The binder covers a patch of the ribonuclease P protein component from Mycoplasmatota where a helix lies beside a β-sheet, with hydrophobic side chains in the middle and lysines and arginines around the rim.

Target sequence: MNKRYRLKRNEEIARIVRGRKRVSSPSFTLYYQKNNLKTNLYAISVGKKYGSAVERNYAKRVVREIMRPLLDVLPHVSVLIVVKEGSKTLKFLQLKEELTQLINQINQKINIEEN

Starting minibinder, 65 residues: QSLLEMSREIVEVAIEMFGDRVTSEEAVALYAREYPEEYAEFRSMSAEDAAVIVGTFYEENYDND

Predicted starting complex, target first:
């Protein structure tokens, strides 16, 4: 694997977090930064304390499914989604509602910043 | 703040994220070794945000269980 690609990815994550633009709910913290790319990007982090590898991968699959339609309404942003333990007790529709509200907050904040 | 004191603070926060001191110390040490300049810049952010960066790095590169 090209080490140049791996280094660039880690620098992108650090840049997003260092920007200090975040929104939070009981189940998630989203760090976001407007980008100059042609698309929205996102990454999902699930800490080991969340559970087993199977549980963590399932959490990532659920978040990806929820995010798929929400990416259509974001204006070229990069997002790091941190999944918290609180999400384990919630059902799909509850998680979808939480993530949707966070994405709406990001949209609102970005529109204000562009004024 | 010295780099050692900063490292200790980040590890303590990472323990609450990883659930394990050994893994947390390893993750911080590996990040500092791989990205020493970015590690030094953690002085200008909260230990919580720094731990998110370290944890994500570890998950992407070293967490294979």
């Amino acid at each position: 694997m090209n080490k140049r690609y791996r280094l660039k990815r880690n620098e992108e994550i650090a840049r997003i977090v260092r920007g200090r633009k975040r929104v939070s709910s009981p189940s998630f913290t989203l760090y976001y930064q407007k980008n100059n790319l042609k698309t929205n990007l996102y990454a999902i982090s699930v800490g080991k304390k969340y559970g087993s590898a199977v549980e963590r991968n399932y959490a990532k699959r659920v978040v990806r499914e929820i995010m798929r339609p929400l990416l259509d309404v974001l204006p070229h942003v990069s997002v790091l989604i941190v999944v918290k333990e609180g999400s384990k007790t919630l059902k799909f529709l509850q998680l979808k509602e939480e993530l949707t509200q966070l994405i709406n907050q990001i949209n609102q904040k970005i529109n204000i910043e562009e004024n | 703040q010295s780099l050692l004191e900063m490292s200790r603070e980040i590890v303590e926060v990472a323990i609450e994220m990883f659930g394990d001191r050994v893994t947390s110390e390893e993750a911080v040490a590996l990040y500092a070794r791989e990205y020493p300049e970015e590690y030094a810049e953690f002085r200008s952010m909260s230990a919580e945000d720094a731990a998110v960066i370290v944890g994500t790095f570890y998950e992407e590169n070293y967490d294979n269980d």

Most of the contact comes from binder helix 4. Its Val52, Ile53 and Thr56 rest on target Tyr31, Ala14, Val17 and Ile13, while its acidic residues pair with the basic rim. Binder helix 3 passes target Arg18, and helix 1 reaches target Lys48 and Lys49.

All structures here are computational predictions, and all outcomes are calculated from their interfaces rather than measured. Each mutant is built on and compared with the template, meaning the best design so far.

## Mutant 1: Glu59Arg and Glu60Gln

Together, Glu59Arg and Glu60Gln are predicted to bind worse than the starting design. In the template, binder Glu59 hydrogen-bonds to target Ser45 and the Val46 backbone and forms a salt bridge with Lys60, while its helix 4 neighbor Glu60 pairs with target Arg9. The mutant cannot be placed reliably, so its contacts are unknown. Removing two acids and adding a positive charge probably suits this basic surface poorly, though the two effects cannot be separated.

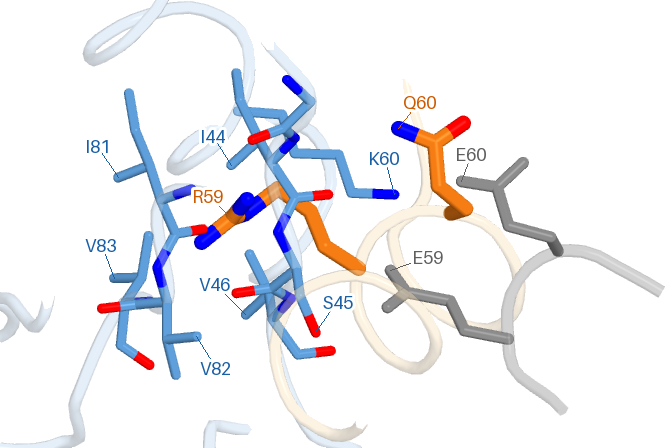
Glu59Arg and Glu60Gln overlaid on the template's pose near target Ser45, Val46 and Lys60, with old side chains gray, new ones orange and target residues blue. Here and below, any dashes link polar atoms that lie close in one sampled model; a bond that most other predictions lack is treated as absent in the text.

## Mutant 2: Met17Phe

Met17Phe is favored by the calculation. Binder Met17, in helix 1, makes a backbone-to-backbone hydrogen bond with target Lys49. Phenylalanine keeps it, adds another with Lys48 and rests against Gly47. Glycine leaves the main chain exposed, so a flat ring may settle there and help align the two backbones. This mutant becomes the template.

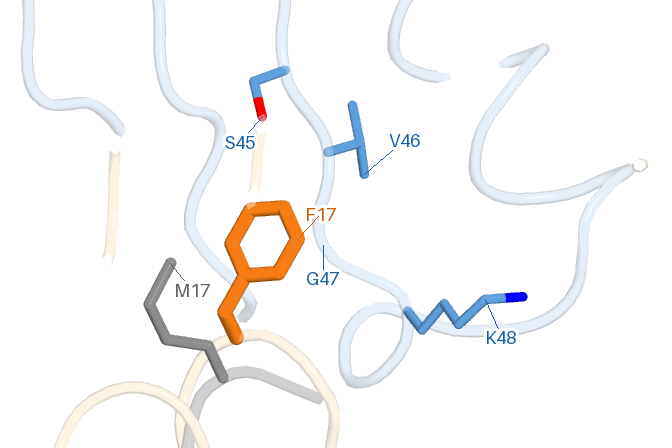
Met17Phe beside target Ser45, Val46, Gly47 and Lys48.

## Mutant 3: Thr56Phe

With Thr56Phe, the design is expected to be a stronger binder. From the middle of helix 4, threonine touches target Ile13 and Leu80, and phenylalanine extends that reach to Lys8 and Ala43. The ring probably fills the largely hydrophobic space between the target's helix and sheet better than a small, partly polar side chain does.

Elsewhere, binder Phe57 now meets target Asn10 and binder Glu60 pairs with target Arg6, while binder Glu38 and Phe42 lose contacts with target Arg18. The mutation is carried forward.

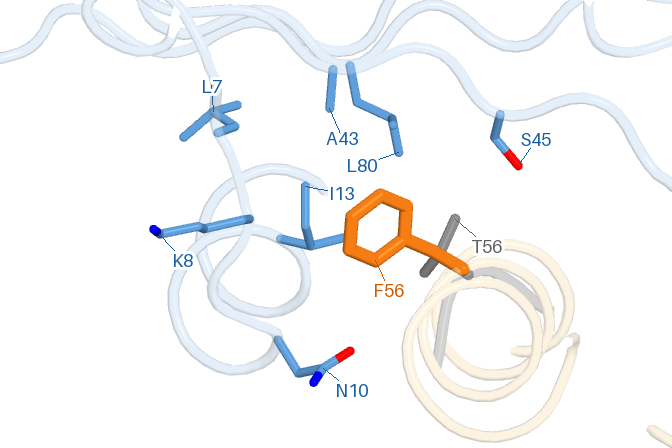
Thr56Phe among target Lys8, Ile13, Ala43 and Leu80.

## Mutant 4: Glu48Asp

Glu48Asp is predicted to bind much worse. Binder Glu48 has no persistent contact with the target, and the mutant has no dependable pose, so contacts do not explain the result. Aspartate is generally a poorer helix former than glutamate, and an effect on helix 4 itself is one possibility.

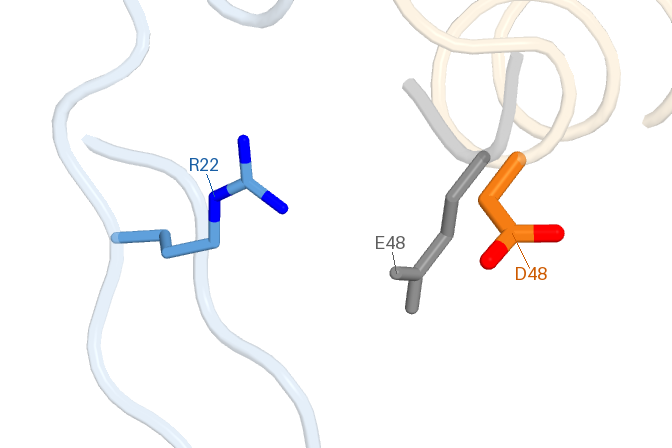
Glu48Asp with target Arg22.

## Mutant 5: Glu41Arg

The calculation strongly disfavors Glu41Arg. Binder Glu41, in helix 3, forms a salt bridge with target Arg18 in the template, and the mutant's position on the target is uncertain. Reversing the charge removes that attraction, a plausible cost in this template, though it need not rule out arginine in every setting.

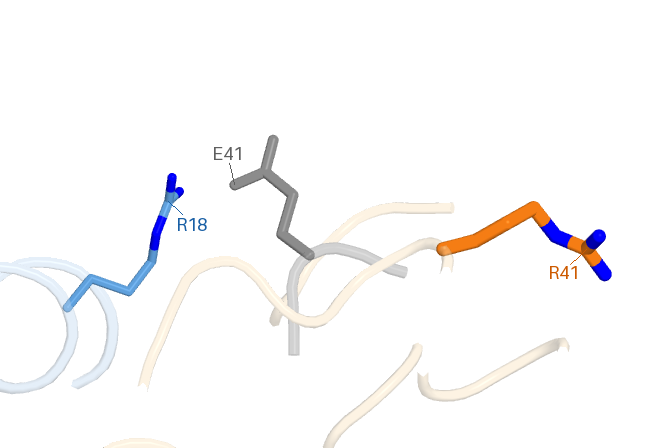
Glu41Arg laid onto the template's pose beside target Arg18.

## Mutant 6: Glu16Leu

A much weaker binder is expected from Glu16Leu. Binder Glu16, in helix 1, pairs with target Lys49. Leucine suits a helix but cannot form a salt bridge, which may account for the loss. No trustworthy model of the mutant complex is available to confirm this.

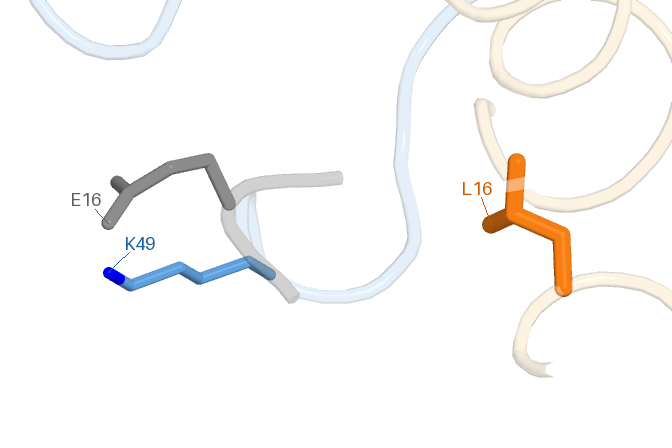
Glu16Leu next to target Lys49.

## Mutant 7: Ser44Gly and Asn61Tyr

Combining Ser44Gly with Asn61Tyr is heavily disfavored by the calculation. In the template, binder Ser44 has a backbone hydrogen bond with target Arg20, and binder Asn61 only grazes target Asn10. The prediction does not settle on a binding mode for the mutant. Glycine might loosen helix 3, or tyrosine might be awkwardly large on helix 4, but neither can be singled out.

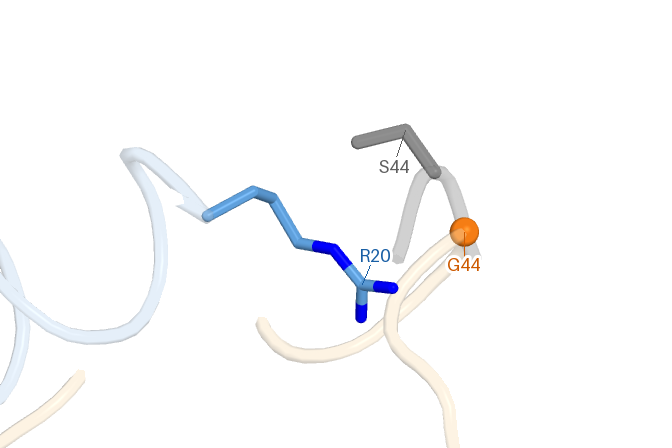
Ser44Gly near target Arg20.

## Mutant 8: Tyr31Phe

Tyr31Phe, in binder helix 2, is predicted to bind far worse. The binder's Tyr31 only brushes target Ala14, yet removing its hydroxyl leaves no reliable pose. So faint a contact does not explain the drop; the hydroxyl could instead matter within the binder's own fold.

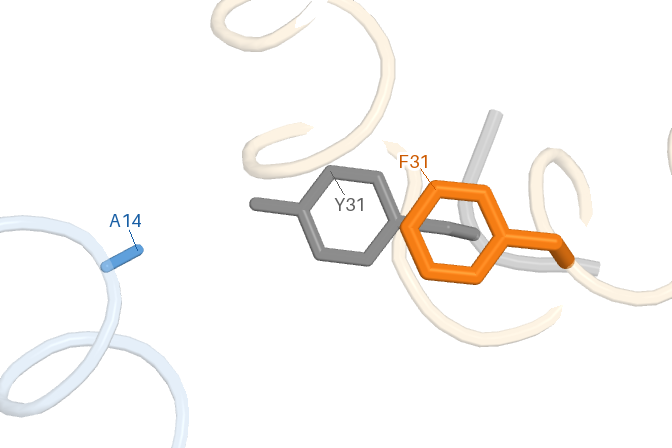
Binder Tyr31Phe near target Ala14.

## Mutant 9: Phe56Tyr

Phe56Tyr is expected to make a far weaker binder. Binder Phe56 lies against target Lys8, Ile13, Ala43 and Leu80, whereas the tyrosine version cannot be positioned with confidence. The likely problem is that the added hydroxyl needs both room and a hydrogen-bond partner in a mostly nonpolar site.

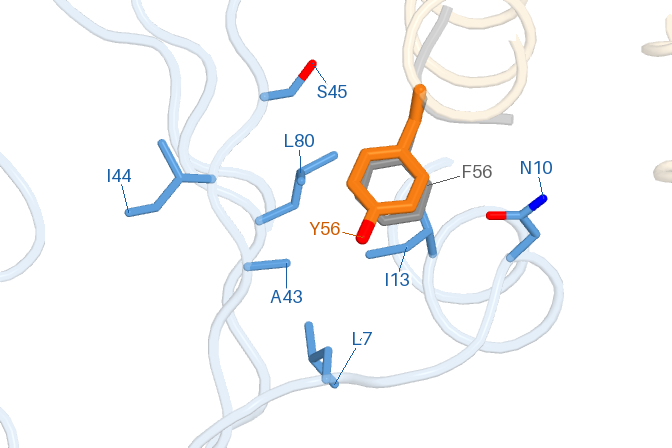
Phe56Tyr surrounded by target Ile13, Ala43, Ser45 and Leu80.

## Mutant 10: Glu41Arg and Gly55Ala

Glu41Arg returns alongside Gly55Ala, and the pair is predicted to bind better. Binder Arg41 gives up the salt bridge and lies against target Arg18 despite their like charges, while binder Glu38 takes over as that residue's acidic partner. Binder Ala55, like the glycine before it, makes no lasting target contact. Binder Glu59 gains packing against target Ser45 but loses its bridge to Lys60, and binder Phe17 loses packing against target Val46 and Gly47.

This design differs from mutant 5 only by Gly55Ala, so alanine makes the difference when Arg41 is present, perhaps by steadying helix 4. Whether Arg41 itself helps is unknown without testing Gly55Ala alone. Both mutations join the template.

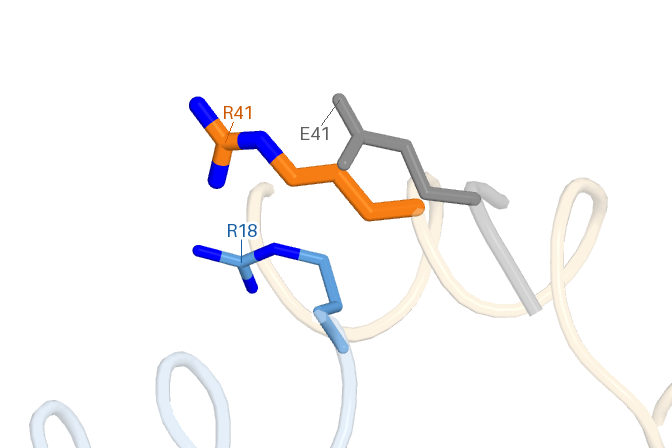
Glu41Arg beside target Arg18.

## Mutant 11: Met45Asp and Phe57Gln

Predicted binding is much worse with Met45Asp and Phe57Gln. Binder Met45, in the loop before helix 4, leans on target Arg18, and binder Phe57 on target Asn10. The mutant's placement is unresolved, but both mutations exchange a nonpolar packing surface for a polar group, and either could be costly. An acid near an arginine is no guarantee of improvement.

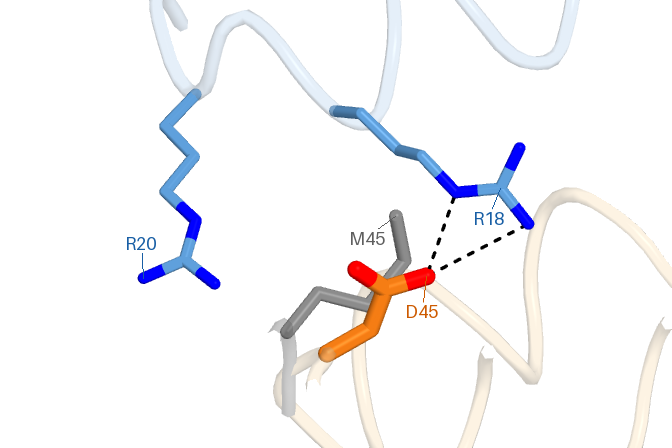
Met45Asp with target Arg18 and Arg20.

## Mutant 12: Val52Trp and Phe56Trp

Val52Trp plus Phe56Trp is strongly disfavored by the calculation. Binder residue 52 trades its contact with target Tyr31 for one with Val82. Binder Trp56 keeps target Ile13 and Ala43 and adds Lys8, Asn10 and Ser45, but loses Leu80. Both tryptophans make backbone hydrogen bonds with target Ser45, while binder Glu59 loses its hold on that serine and regains Lys60. The new contacts do not add up to a better interface, possibly because two bulky rings shift helix 4 out of a better fit.

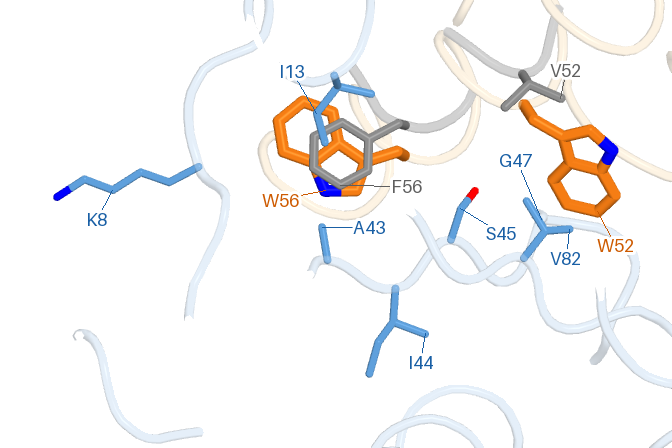
Val52Trp and Phe56Trp with target Lys8, Ile13, Ala43, Ser45 and Val82.

## Mutant 13: Glu59Pro

Glu59Pro is expected to give a much weaker binder. Binder Glu59 sits against target Ser45 and hydrogen-bonds to both it and the Val46 backbone. No credible pose emerges for the mutant. Proline cannot reproduce those side-chain bonds and, lacking a backbone NH, probably distorts helix 4 as well.

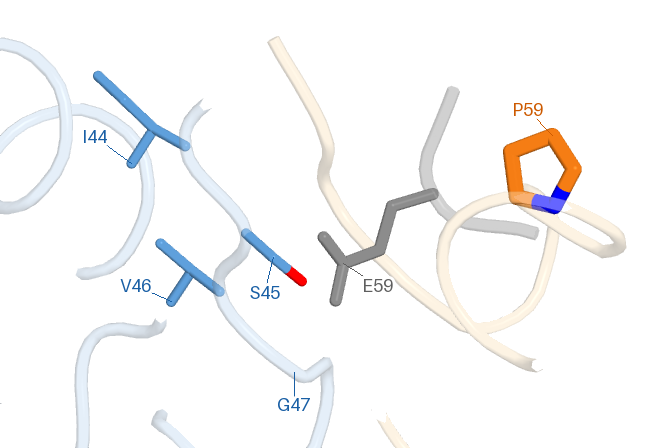
Glu59Pro alongside target Ile44, Ser45, Val46 and Gly47.

## Mutant 14: Glu38Ser

Glu38Ser leaves predicted binding about the same. The salt bridge from binder helix 3 to target Arg18 becomes a hydrogen bond. Meanwhile, binder Glu59 recovers its bridge to target Lys60, and binder Glu16 comes close to the like-charged target Glu85. A neutral polar partner may be enough for Arg18, or these changes may cancel. The template keeps Glu38.

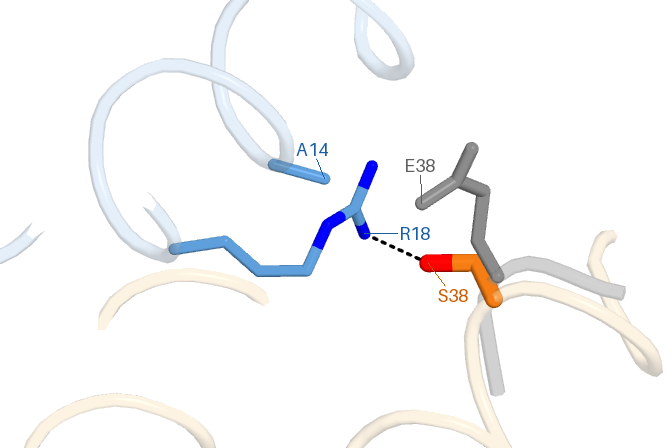
Glu38Ser near target Ala14 and Arg18.

## Mutant 15: Tyr35Glu and Glu59Phe

The mutant carrying Tyr35Glu and Glu59Phe is predicted to bind far worse. Binder Tyr35, in a loop, covers target Asn10 and Glu11, whereas glutamate only skims Leu7. Binder Phe59 lies against target Gly47 and Lys48, without glutamate's hydrogen bonds to Ser45 and Val46. Also lost are binder Phe17's backbone bond to target Lys49 and binder Asp63's salt bridge to target Arg56. The new packing apparently cannot make up for all this, and either mutation could be responsible.

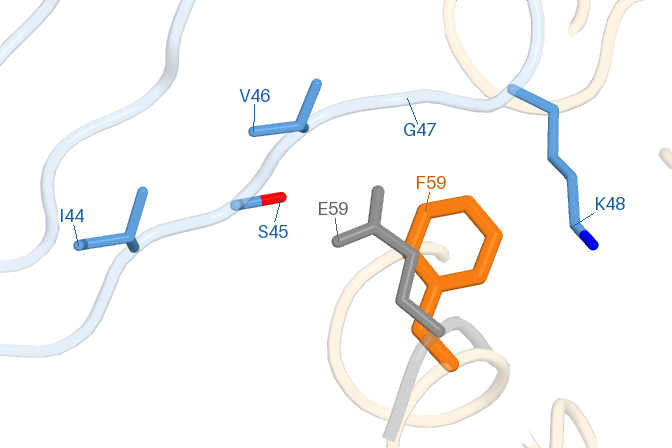
Glu59Phe beside target Ser45, Val46, Gly47 and Lys48.

## Mutant 16: Glu16Tyr and Phe56Val

The calculation disfavors Glu16Tyr with Phe56Val by a wide margin. Binder Tyr16 hardly reaches target Lys49, where glutamate has a salt bridge. Binder Val56 still meets target Ile13 and Leu80 but misses Ala43. A lost charge pair and an underfilled hydrophobic site may both contribute.

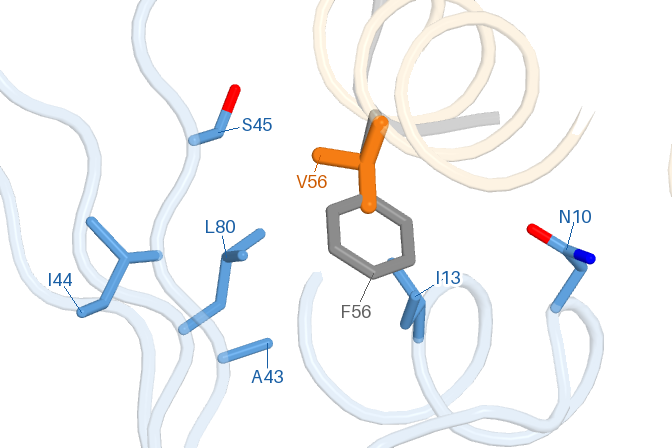
Phe56Val facing target Ile13, Ala43 and Leu80.

## Mutant 17: Phe56Ile

Phe56Ile is expected to be a much weaker binder. Like valine, isoleucine retains target Ile13 and Leu80 and loses Ala43. The salt bridge from binder Glu16 to target Lys49 also disappears. Binder Tyr35, Val52 and Glu60 gain contacts with target Leu7, Val82 and Arg9, respectively, without making up the difference. Hydrophobicity alone seems insufficient here, and the reach and flat shape of the phenyl ring probably matter.

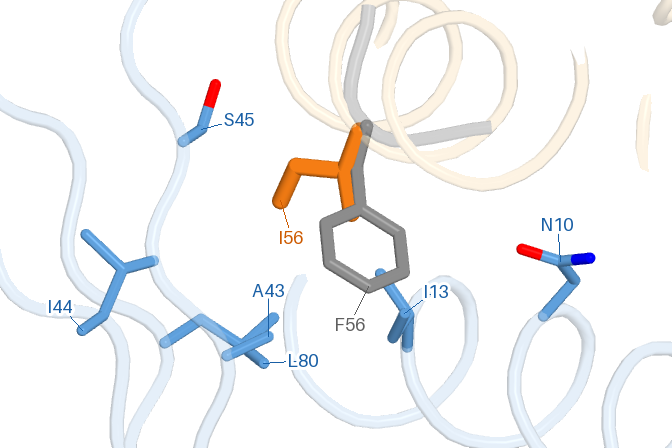
Phe56Ile facing target Ile13, Ala43 and Leu80.

## The resulting design

The best design overall is mutant 10, which carries Met17Phe, Glu41Arg, Gly55Ala and Thr56Phe and is predicted to bind far better than the start, with a confidently modelled interface.

Final sequence: QSLLEMSREIVEVAIEFFGDRVTSEEAVALYAREYPEEYARFRSMSAEDAAVIVAFFYEENYDND

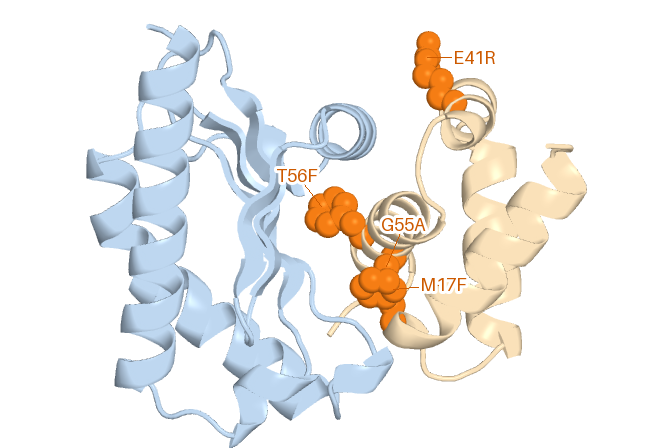
The final complex, with the target pale blue, the binder pale orange and side chains that differ from the start as orange spheres.

## What this target wants

The predictions favor a helix that lays a fitted hydrophobic face across the target's helix and sheet: binder Val52 on target Tyr31, Ile53 on Ala14 and Val17, and Phe56 on Ile13, Ala43 and Leu80. At binder position 56, phenylalanine beats threonine, isoleucine and tyrosine in direct comparisons, while valine and tryptophan lose as parts of double mutants. Phenylalanine is also preferred to methionine at binder position 17, where the two backbones meet.

Around that center, the calculation favors keeping acids opposite the basic rim. Binder Glu16 pairs with target Lys49, and Glu59 bonds to target Ser45 and Val46. Binder Asp49 pairs with target Arg22, and Asp63 and Asp65 with target Arg56, although these aspartates are untested. Target Arg18 is more accommodating, accepting glutamate or serine at binder position 38, and arginine at 41 when Ala55 is present.

The predictions argue against proline in helix 4, paired tryptophans on its binding face, and combinations that replace the packing residues Tyr35, Met45 or Phe57 with acids or amides. They also favor keeping binder Tyr31 and Glu48, where even conservative mutations are costly despite little contact with the target.